# Reading a minibinder's interface with an Archangium methyltransferase

The binder covers a patch of this Archangium methyltransferase where helices, strands and loops meet, with aromatic side chains at its center and charged groups around the rim.

Target sequence: MHPLISAGVFYYLEKQAVEDTLRKIASTARGSVVAFDYFTTESLESRALYWRMARAGTRASGEPLKFGIDSRPPVSERLAGLLLSCGLSPGEHRVLGQETEGKRAWGGFAIAVVE

Starting minibinder, 94 residues: NKGKIMTTLVILIFIGLYIIKKTGDPKVMEKFVDEVLKLKKFAIDNDDNELEGFASLMFKPLMRFLEKRIEKKGPKGAKEDKKLAKKFKKKYNN

The predicted pose of the binder on its target:
Amino acid sequence: MHPLISAGVFYYLEKQAVEDTLRKIASTARGSVVAFDYFTTESLESRALYWRMARAGTRASGEPLKFGIDSRPPVSERLAGLLLSCGLSPGEHRVLGQETEGKRAWGGFAIAVVE
Amino acid sequence: NKGKIMTTLVILIFIGLYIIKKTGDPKVMEKFVDEVLKLKKFAIDNDDNELEGFASLMFKPLMRFLEKRIEKKGPKGAKEDKKLAKKFKKKYNN
Repeated sequence: MHPLISAGVFYYLEKQAVEDTLRKIASTARGSVVAFDYFTTESLESRALYWRMARAGTRASGEPLKFGIDSRPPVSERLAGLLLSCGLSPGEHRVLGQETEGKRAWGGFAIAVVE
Repeated sequence: NKGKIMTTLVILIFIGLYIIKKTGDPKVMEKFVDEVLKLKKFAIDNDDNELEGFASLMFKPLMRFLEKRIEKKGPKGAKEDKKLAKKFKKKYNN
């Protein structure tokens, strides 16, 4: 049985803290799995009024959104690059949002494995 | 009238969050989830990545509110809140 680490909090951490967390997970038992969701920079940098209001609300509640995966297509390569740089092997990955015709993904769900 | 539908749902979602934070009322939480799901469907139907991402974001403050309330009440006092959290996660992911 492989340890499972579930994280739905990376977008609340600074980039360095995300990387530090991933590296700590990578130092755990081989075969350990981390499952997490993420937003992309497309989401965090959206100029839409409703996004700006939502981000203002998260700041006011003390939980600002701080981190997004680089939205430049393909987002799967951007995420894989981050994971590999932290010593984790990319596993299953679901990109959310169309990347066709200049559109950029808004988020996703991913699994990474400790080698 | 796509713009009216989007604007109405966005306004209702923000109002719903305000009321949830003030009252913690499960009936308001149910309505809020329904409104977020309507917006998510609308965004997908219109191939609107930006709006779909917003809908996904707005689900998270509700779950954080419930998580904090569960922590505050402890395992025996939070039975209903755990039930609600499980229900809403299932509803949103389907």

Every structure and outcome here is computed rather than measured. Each candidate carries substitutions in the binder and is compared with the baseline, the best design so far.

## 1. I5T/S56A

Is the predicted effect of I5T/S56A on affinity enhancing, neutral or detrimental? Enhancing, so this candidate becomes the baseline. Binder position 5, in helix 1, has no lasting target contact either way. In helix 3, A56 rests against the target's W106 as serine does, while the binder's V10 loses the target's Y50. Alanine may suit both the helix and the aromatic neighbor, but the contacts do not establish which substitution helps.

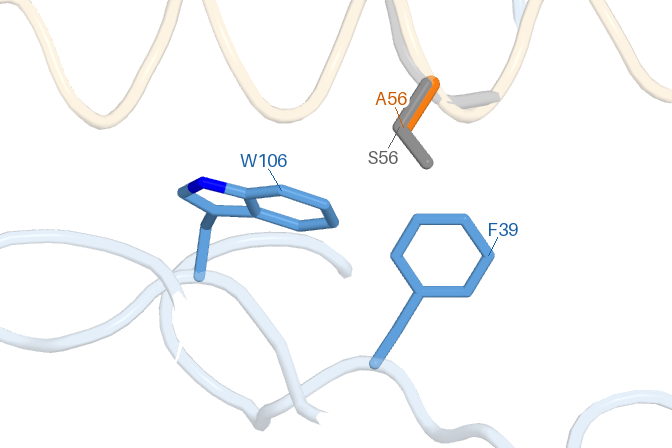
S56A beside the target's F39 and W106, with the old side chain gray, the new one orange and target residues blue. Each close-up shows one of several predicted models, with close polar atoms joined by dashes; the text follows the consensus of the predictions, so the two can differ.

## 2. M6I/N49Y/L51W

Is M6I/N49Y/L51W likely to make the binder stickier? No, it is predicted to be far less sticky, with no reliable placement on the target. In the baseline, N49 of helix 3 hydrogen-bonds to the backbone of the target's Q98 and R104. The binder's L51 leans on the target's Y50, which M6 only grazes. Two bulky rings may crowd these sites.

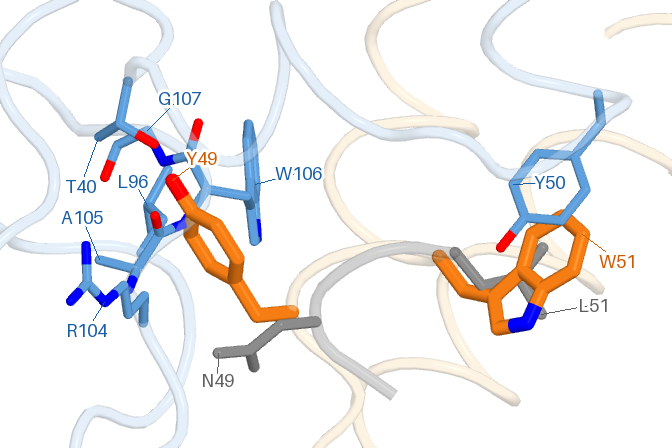
N49Y/L51W overlaid on the earlier pose, near the target's Y50, R104 and W106.

## 3. K21R/N49H/A56L

With K21R/N49H/A56L as the only difference, would predicted binding stay the same? No, it drops sharply, and the binder's position becomes uncertain. K21, in binder helix 1, hardly reaches the target's S61. Likelier causes are histidine disturbing the hydrogen bonds of the binder's N49, or leucine needing too much room beside the target's W106.

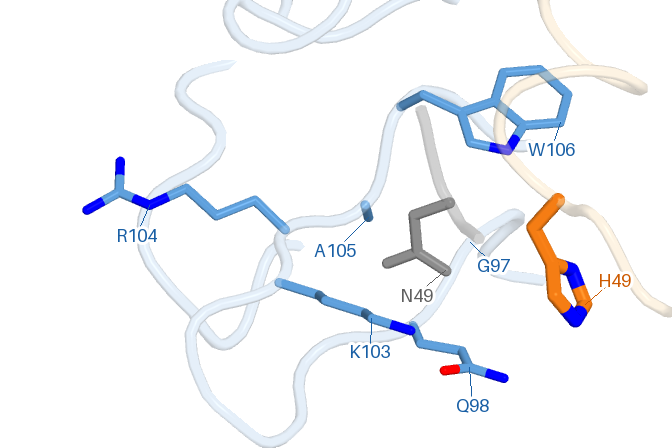
N49H with the target's G97, Q98 and R104.

## 4. E50D/L51F/E52D

Is E50D/L51F/E52D good or bad news for predicted binding? Very bad news: no dependable complex emerges. The baseline's E50 hydrogen-bonds to the target's S46, and its E52 to the target's W106. Aspartate keeps the charge but shortens the reach, while phenylalanine adds bulk beside the target's Y50. Any of these could contribute.

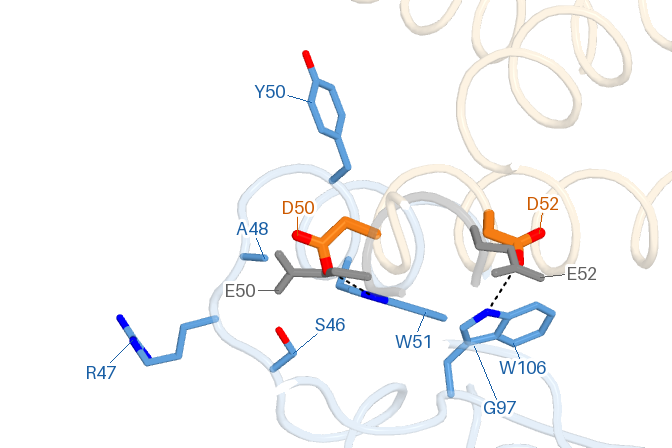
E50D/E52D near the target's S46, W51 and W106.

## 5. N49D/E52M

How does N49D/E52M rate for predicted affinity? Strongly detrimental, with the binding arrangement unresolved. Aspartate preserves the shape of the binder's N49 but cannot donate a side-chain hydrogen bond. Methionine gives up the carboxylate with which the binder's E52 engages the target's W106. Both changes may weaken polar anchoring.

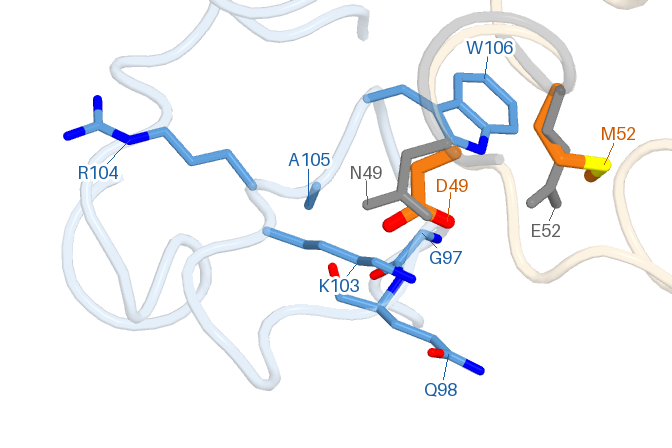
N49D/E52M overlaid on the earlier pose, near the target's Q98, R104 and W106.

## 6. N49D/E50D/L57F

Should N49D/E50D/L57F make the binder stickier? No, the prediction is weaker binding. The binder's D49 keeps the backbone bond to the target's Q98 but not R104, and its D50 hydrogen-bonds to the target's S46, Y50 and W51. Like leucine, the binder's F57 contacts the target's F39, W51 and L65, and it adds A54 and T58. However, the binder's D47, E52 and K60 lose hydrogen bonds to the target's K103, W106 and Y11, respectively.

Extra packing apparently fails to offset the losses. Since both aspartates permit a defined complex here, suspicion shifts toward the other substitutions in candidates 4 and 5.

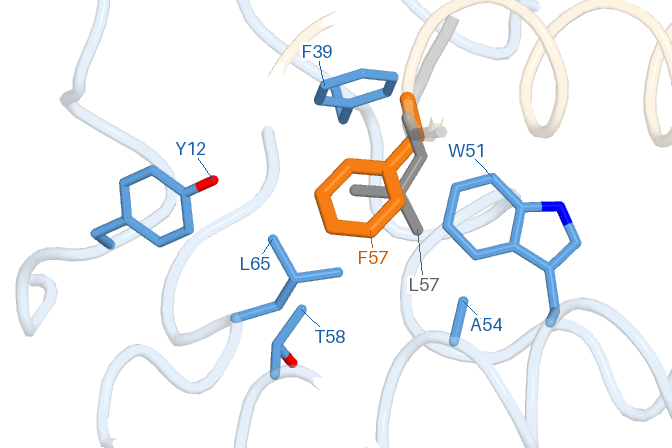
L57F among the target's F39, W51, A54, T58 and L65.

## 7. N49A/E50R

If only N49A/E50R changed, would predicted binding hold steady? No, it falls steeply, leaving no trustworthy placement. Alanine removes the amide that bonds to the target's loop backbone. Arginine reverses the charge facing the target's S46 and may fit poorly where an acid accepts a hydrogen bond.

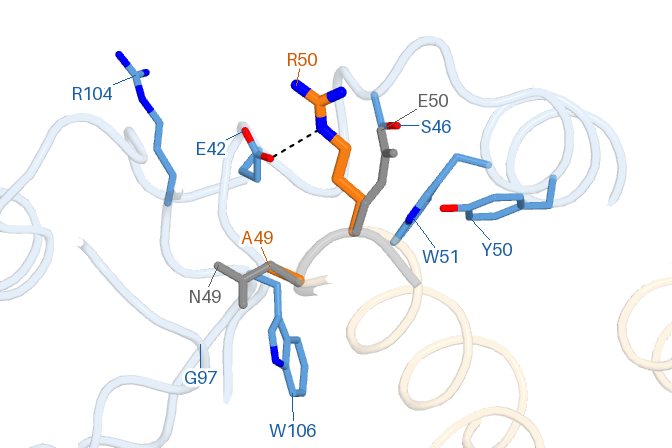
N49A/E50R near the target's S46, W51 and R104.

## 8. F54Y/K60N

What news does F54Y/K60N bring for predicted binding? Very bad news, and the docking is uncertain. The baseline's F54 nestles against the target's Y50, W51 and A54, where an added hydroxyl may be unwelcome. Its K60 forms a salt bridge with the target's D37 and contacts Y11 and F39; asparagine lacks that charge and length.

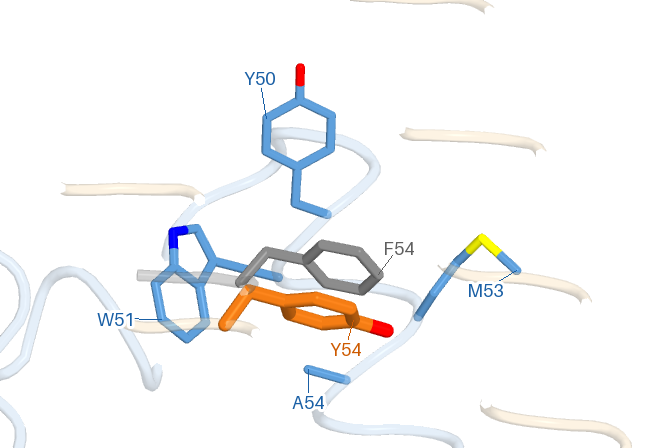
F54Y against the target's Y50, W51 and A54.

## 9. F14W/G53V/K60Q

Is F14W/G53V/K60Q predicted to be enhancing, neutral or detrimental? Highly detrimental, without a settled complex. The baseline's F14, in helix 1, covers the target's M53 and A54, and its G53 skims the target's F39, W51 and W106. Larger side chains could push the surfaces apart, and glutamine cannot preserve the salt bridge to the target's D37.

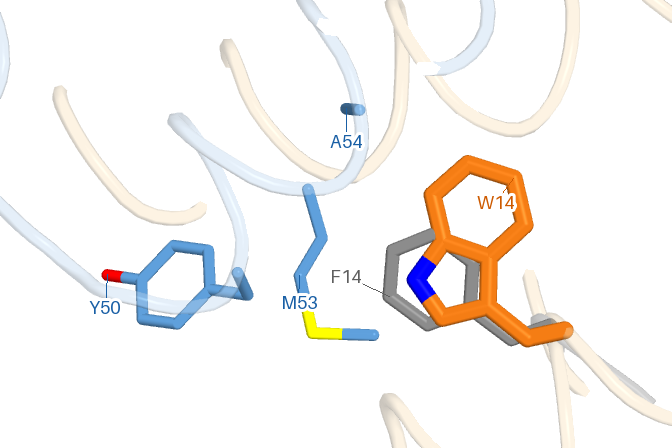
F14W overlaid on the earlier pose, beside the target's M53 and A54.

## 10. F14Y/E52F

Is a stickier binder expected from F14Y/E52F? No, a much less sticky one, with no clear binding position. Tyrosine brings a hydroxyl to the target's nonpolar M53 and A54. Phenylalanine might pack against the target's W106 but cannot retain glutamate's hydrogen bond. The two effects cannot be separated.

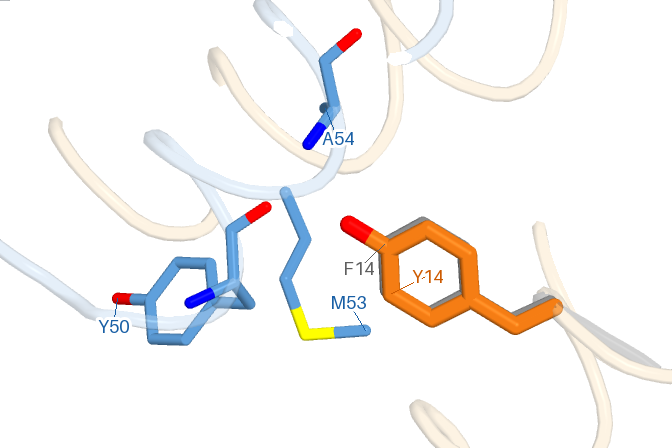
F14Y overlaid on the earlier pose, near the target's Y50, M53 and A54.

## 11. E50P/L57R

Would E50P/L57R leave predicted binding unchanged? No, it decreases greatly, and the interface is poorly defined. Proline removes the acid facing the target's S46 and constrains a backbone that hydrogen-bonds to the target's W51. Arginine puts charge into the hydrophobic site formed by the target's F39, W51 and L65, which is probably costly.

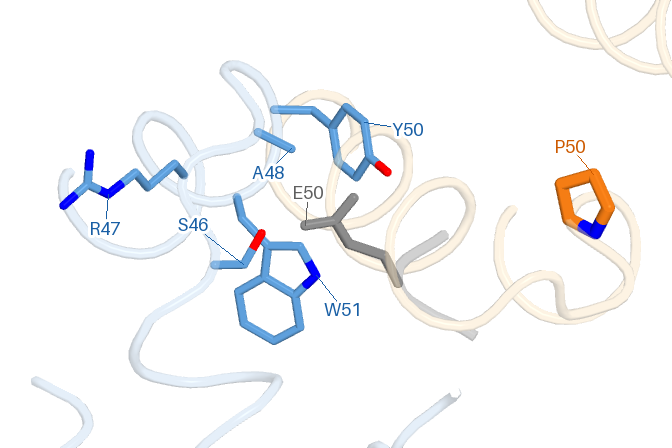
E50P overlaid on the earlier pose, near the target's S46 and W51.

## 12. F14Q/F54I/K60G

Is F14Q/F54I/K60G welcome news for predicted binding? No, it is very unwelcome, yielding no credible placement. The binder gives up both rings that flank the target's A54, along with the salt bridge to the target's D37. Together, these losses plausibly strip away too much of the interface.

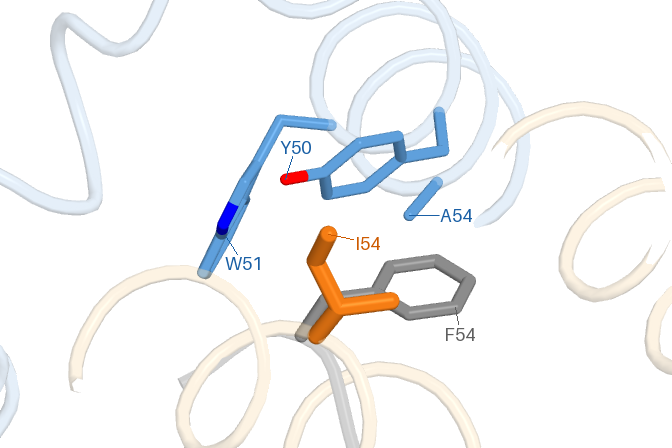
F54I overlaid on the earlier pose, beside the target's Y50, W51 and A54.

## 13. K21L/D47P/G53P

How should the predicted effect of K21L/D47P/G53P be classed? As severely detrimental, with the binder's location in doubt. The binder's K21 is peripheral, but its D47 lies in a loop and forms a backbone hydrogen bond with the target's K103. Prolines could reshape that loop and distort helix 3 where it passes the target's aromatic residues.

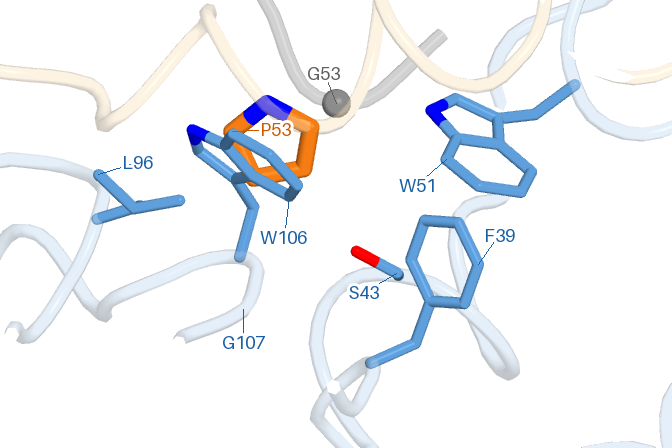
G53P overlaid on the earlier pose, near the target's F39, W51 and W106.

## 14. E52R/L57E

Is E52R/L57E likely to add stickiness? No, predicted binding is far weaker, and no convincing complex forms. Arginine cannot accept a hydrogen bond from the target's W106 as glutamate can. Binder position 57 again receives a charge, now negative, which probably suits its greasy surroundings no better.

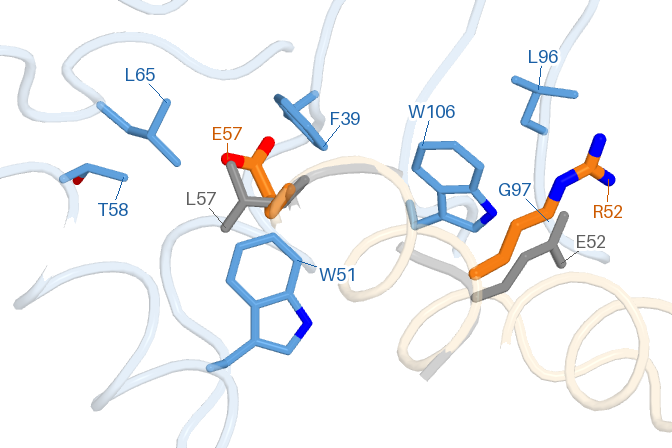
E52R/L57E overlaid on the earlier pose, near the target's F39, W51, L65 and W106.

## 15. G16L/E35Q/P61R

With just G16L/E35Q/P61R changed, would predicted binding remain the same? No, it rises greatly, making this the new baseline. Binder positions 16 and 35, in helices 1 and 2, have no persistent target contacts before or after. Neither does the binder's P61, but R61 lies against the target's G57 and T58 and hydrogen-bonds to the G57 backbone.

The binder's M58 also gains contact with the target's A54, and its L51 a backbone hydrogen bond with the target's Y50, although its K60 loses the bond to the target's Y11. Arginine's reach is a plausible cause, and replacing proline and glycine may steady the helices, but no substitution is tested alone.

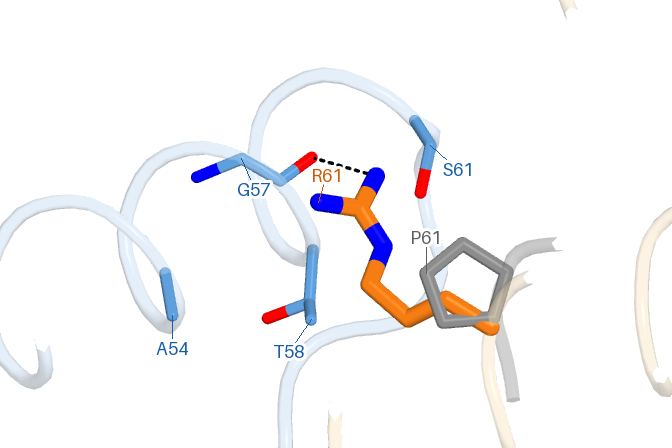
P61R beside the target's G57 and T58.

## 16. K21M/A56G

Is K21M/A56G good or bad news for predicted binding? Neither: it is about the same, so the baseline stays. The binder's M21, like lysine, only brushes the target's S61. Glycine nearly gives up contact with the target's W106, while the binder's L57 gains the target's A54. Alanine's methyl group seems dispensable, though offsetting effects are possible.

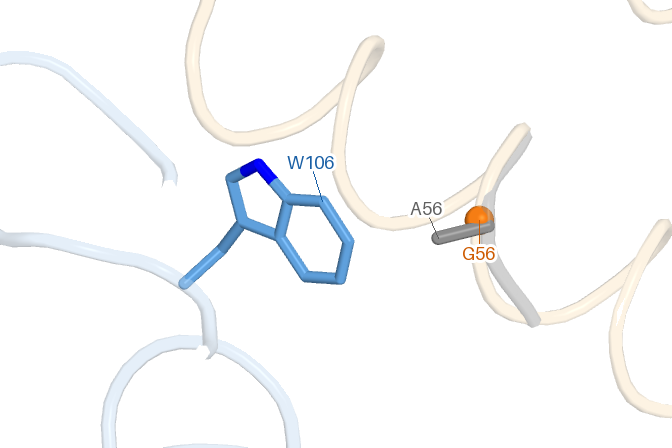
A56G beside the target's W106.

## 17. E50V/E52H/R64N

Is the expected effect of E50V/E52H/R64N enhancing, neutral or detrimental? Strongly detrimental, with no secure placement. Valine cannot make a side-chain hydrogen bond to the target's S46, and histidine alters the group facing the target's W106. Asparagine removes the salt bridge between the binder's R64 and the target's E63. All three losses may matter.

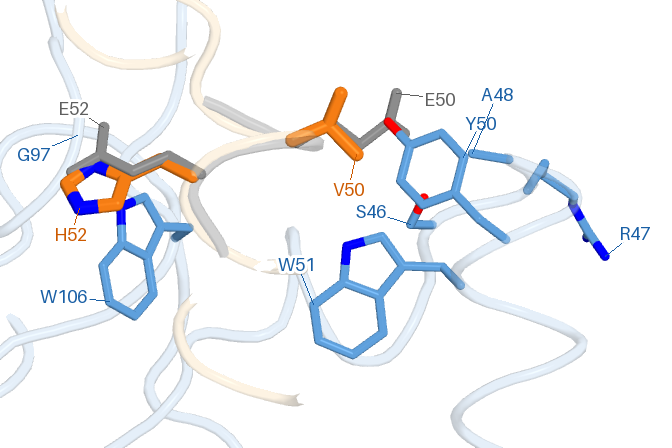
E50V/E52H overlaid on the earlier pose, near the target's S46, W51 and W106.

## What this target wants from a binder

The best design is candidate 15, carrying I5T/G16L/E35Q/S56A/P61R. It is predicted to bind far better than the start, with a confidently modelled interface.

Final sequence: NKGKTMTTLVILIFILLYIIKKTGDPKVMEKFVDQVLKLKKFAIDNDDNELEGFAALMFKRLMRFLEKRIEKKGPKGAKEDKKLAKKFKKKYNN

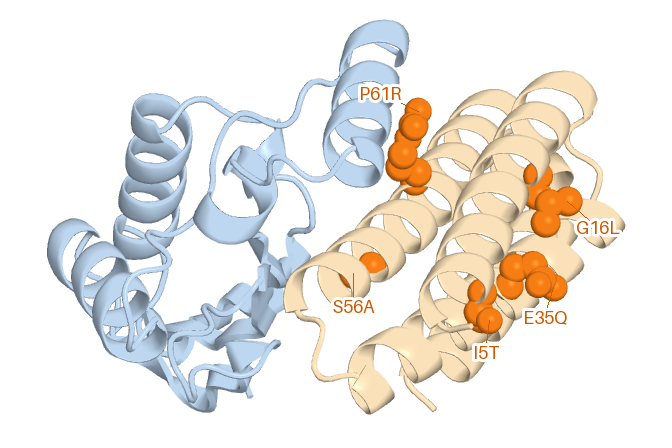
The final complex, with the target pale blue, the binder pale orange and side chains that differ from the start as orange spheres.

Because substitutions come in groups, preferences at single positions are inferences. The predictions favor a hydrophobic center, mostly on binder helix 3: L51, F54, L57 and M58, joined by F14 from helix 1, covering the target's F39, Y50, W51, M53, A54 and L65. Small side chains appear to suit binder positions 53 and 56 near the target's W106.

At one end, they favor the binder's N49 amide against the target's Q98 and R104 backbone, with glutamates at 50 and 52 for the target's S46 and W106. At the other, they favor long basic side chains: the binder's K60 for the target's D37, R61 for the target's G57 backbone, and R64 and K68 for the target's E63.

The predictions argue against charge at binder position 57, extra bulk at 49, 51, 53 or 56, prolines in or just before helix 3, and replacing the central phenylalanines or the polar anchors around them.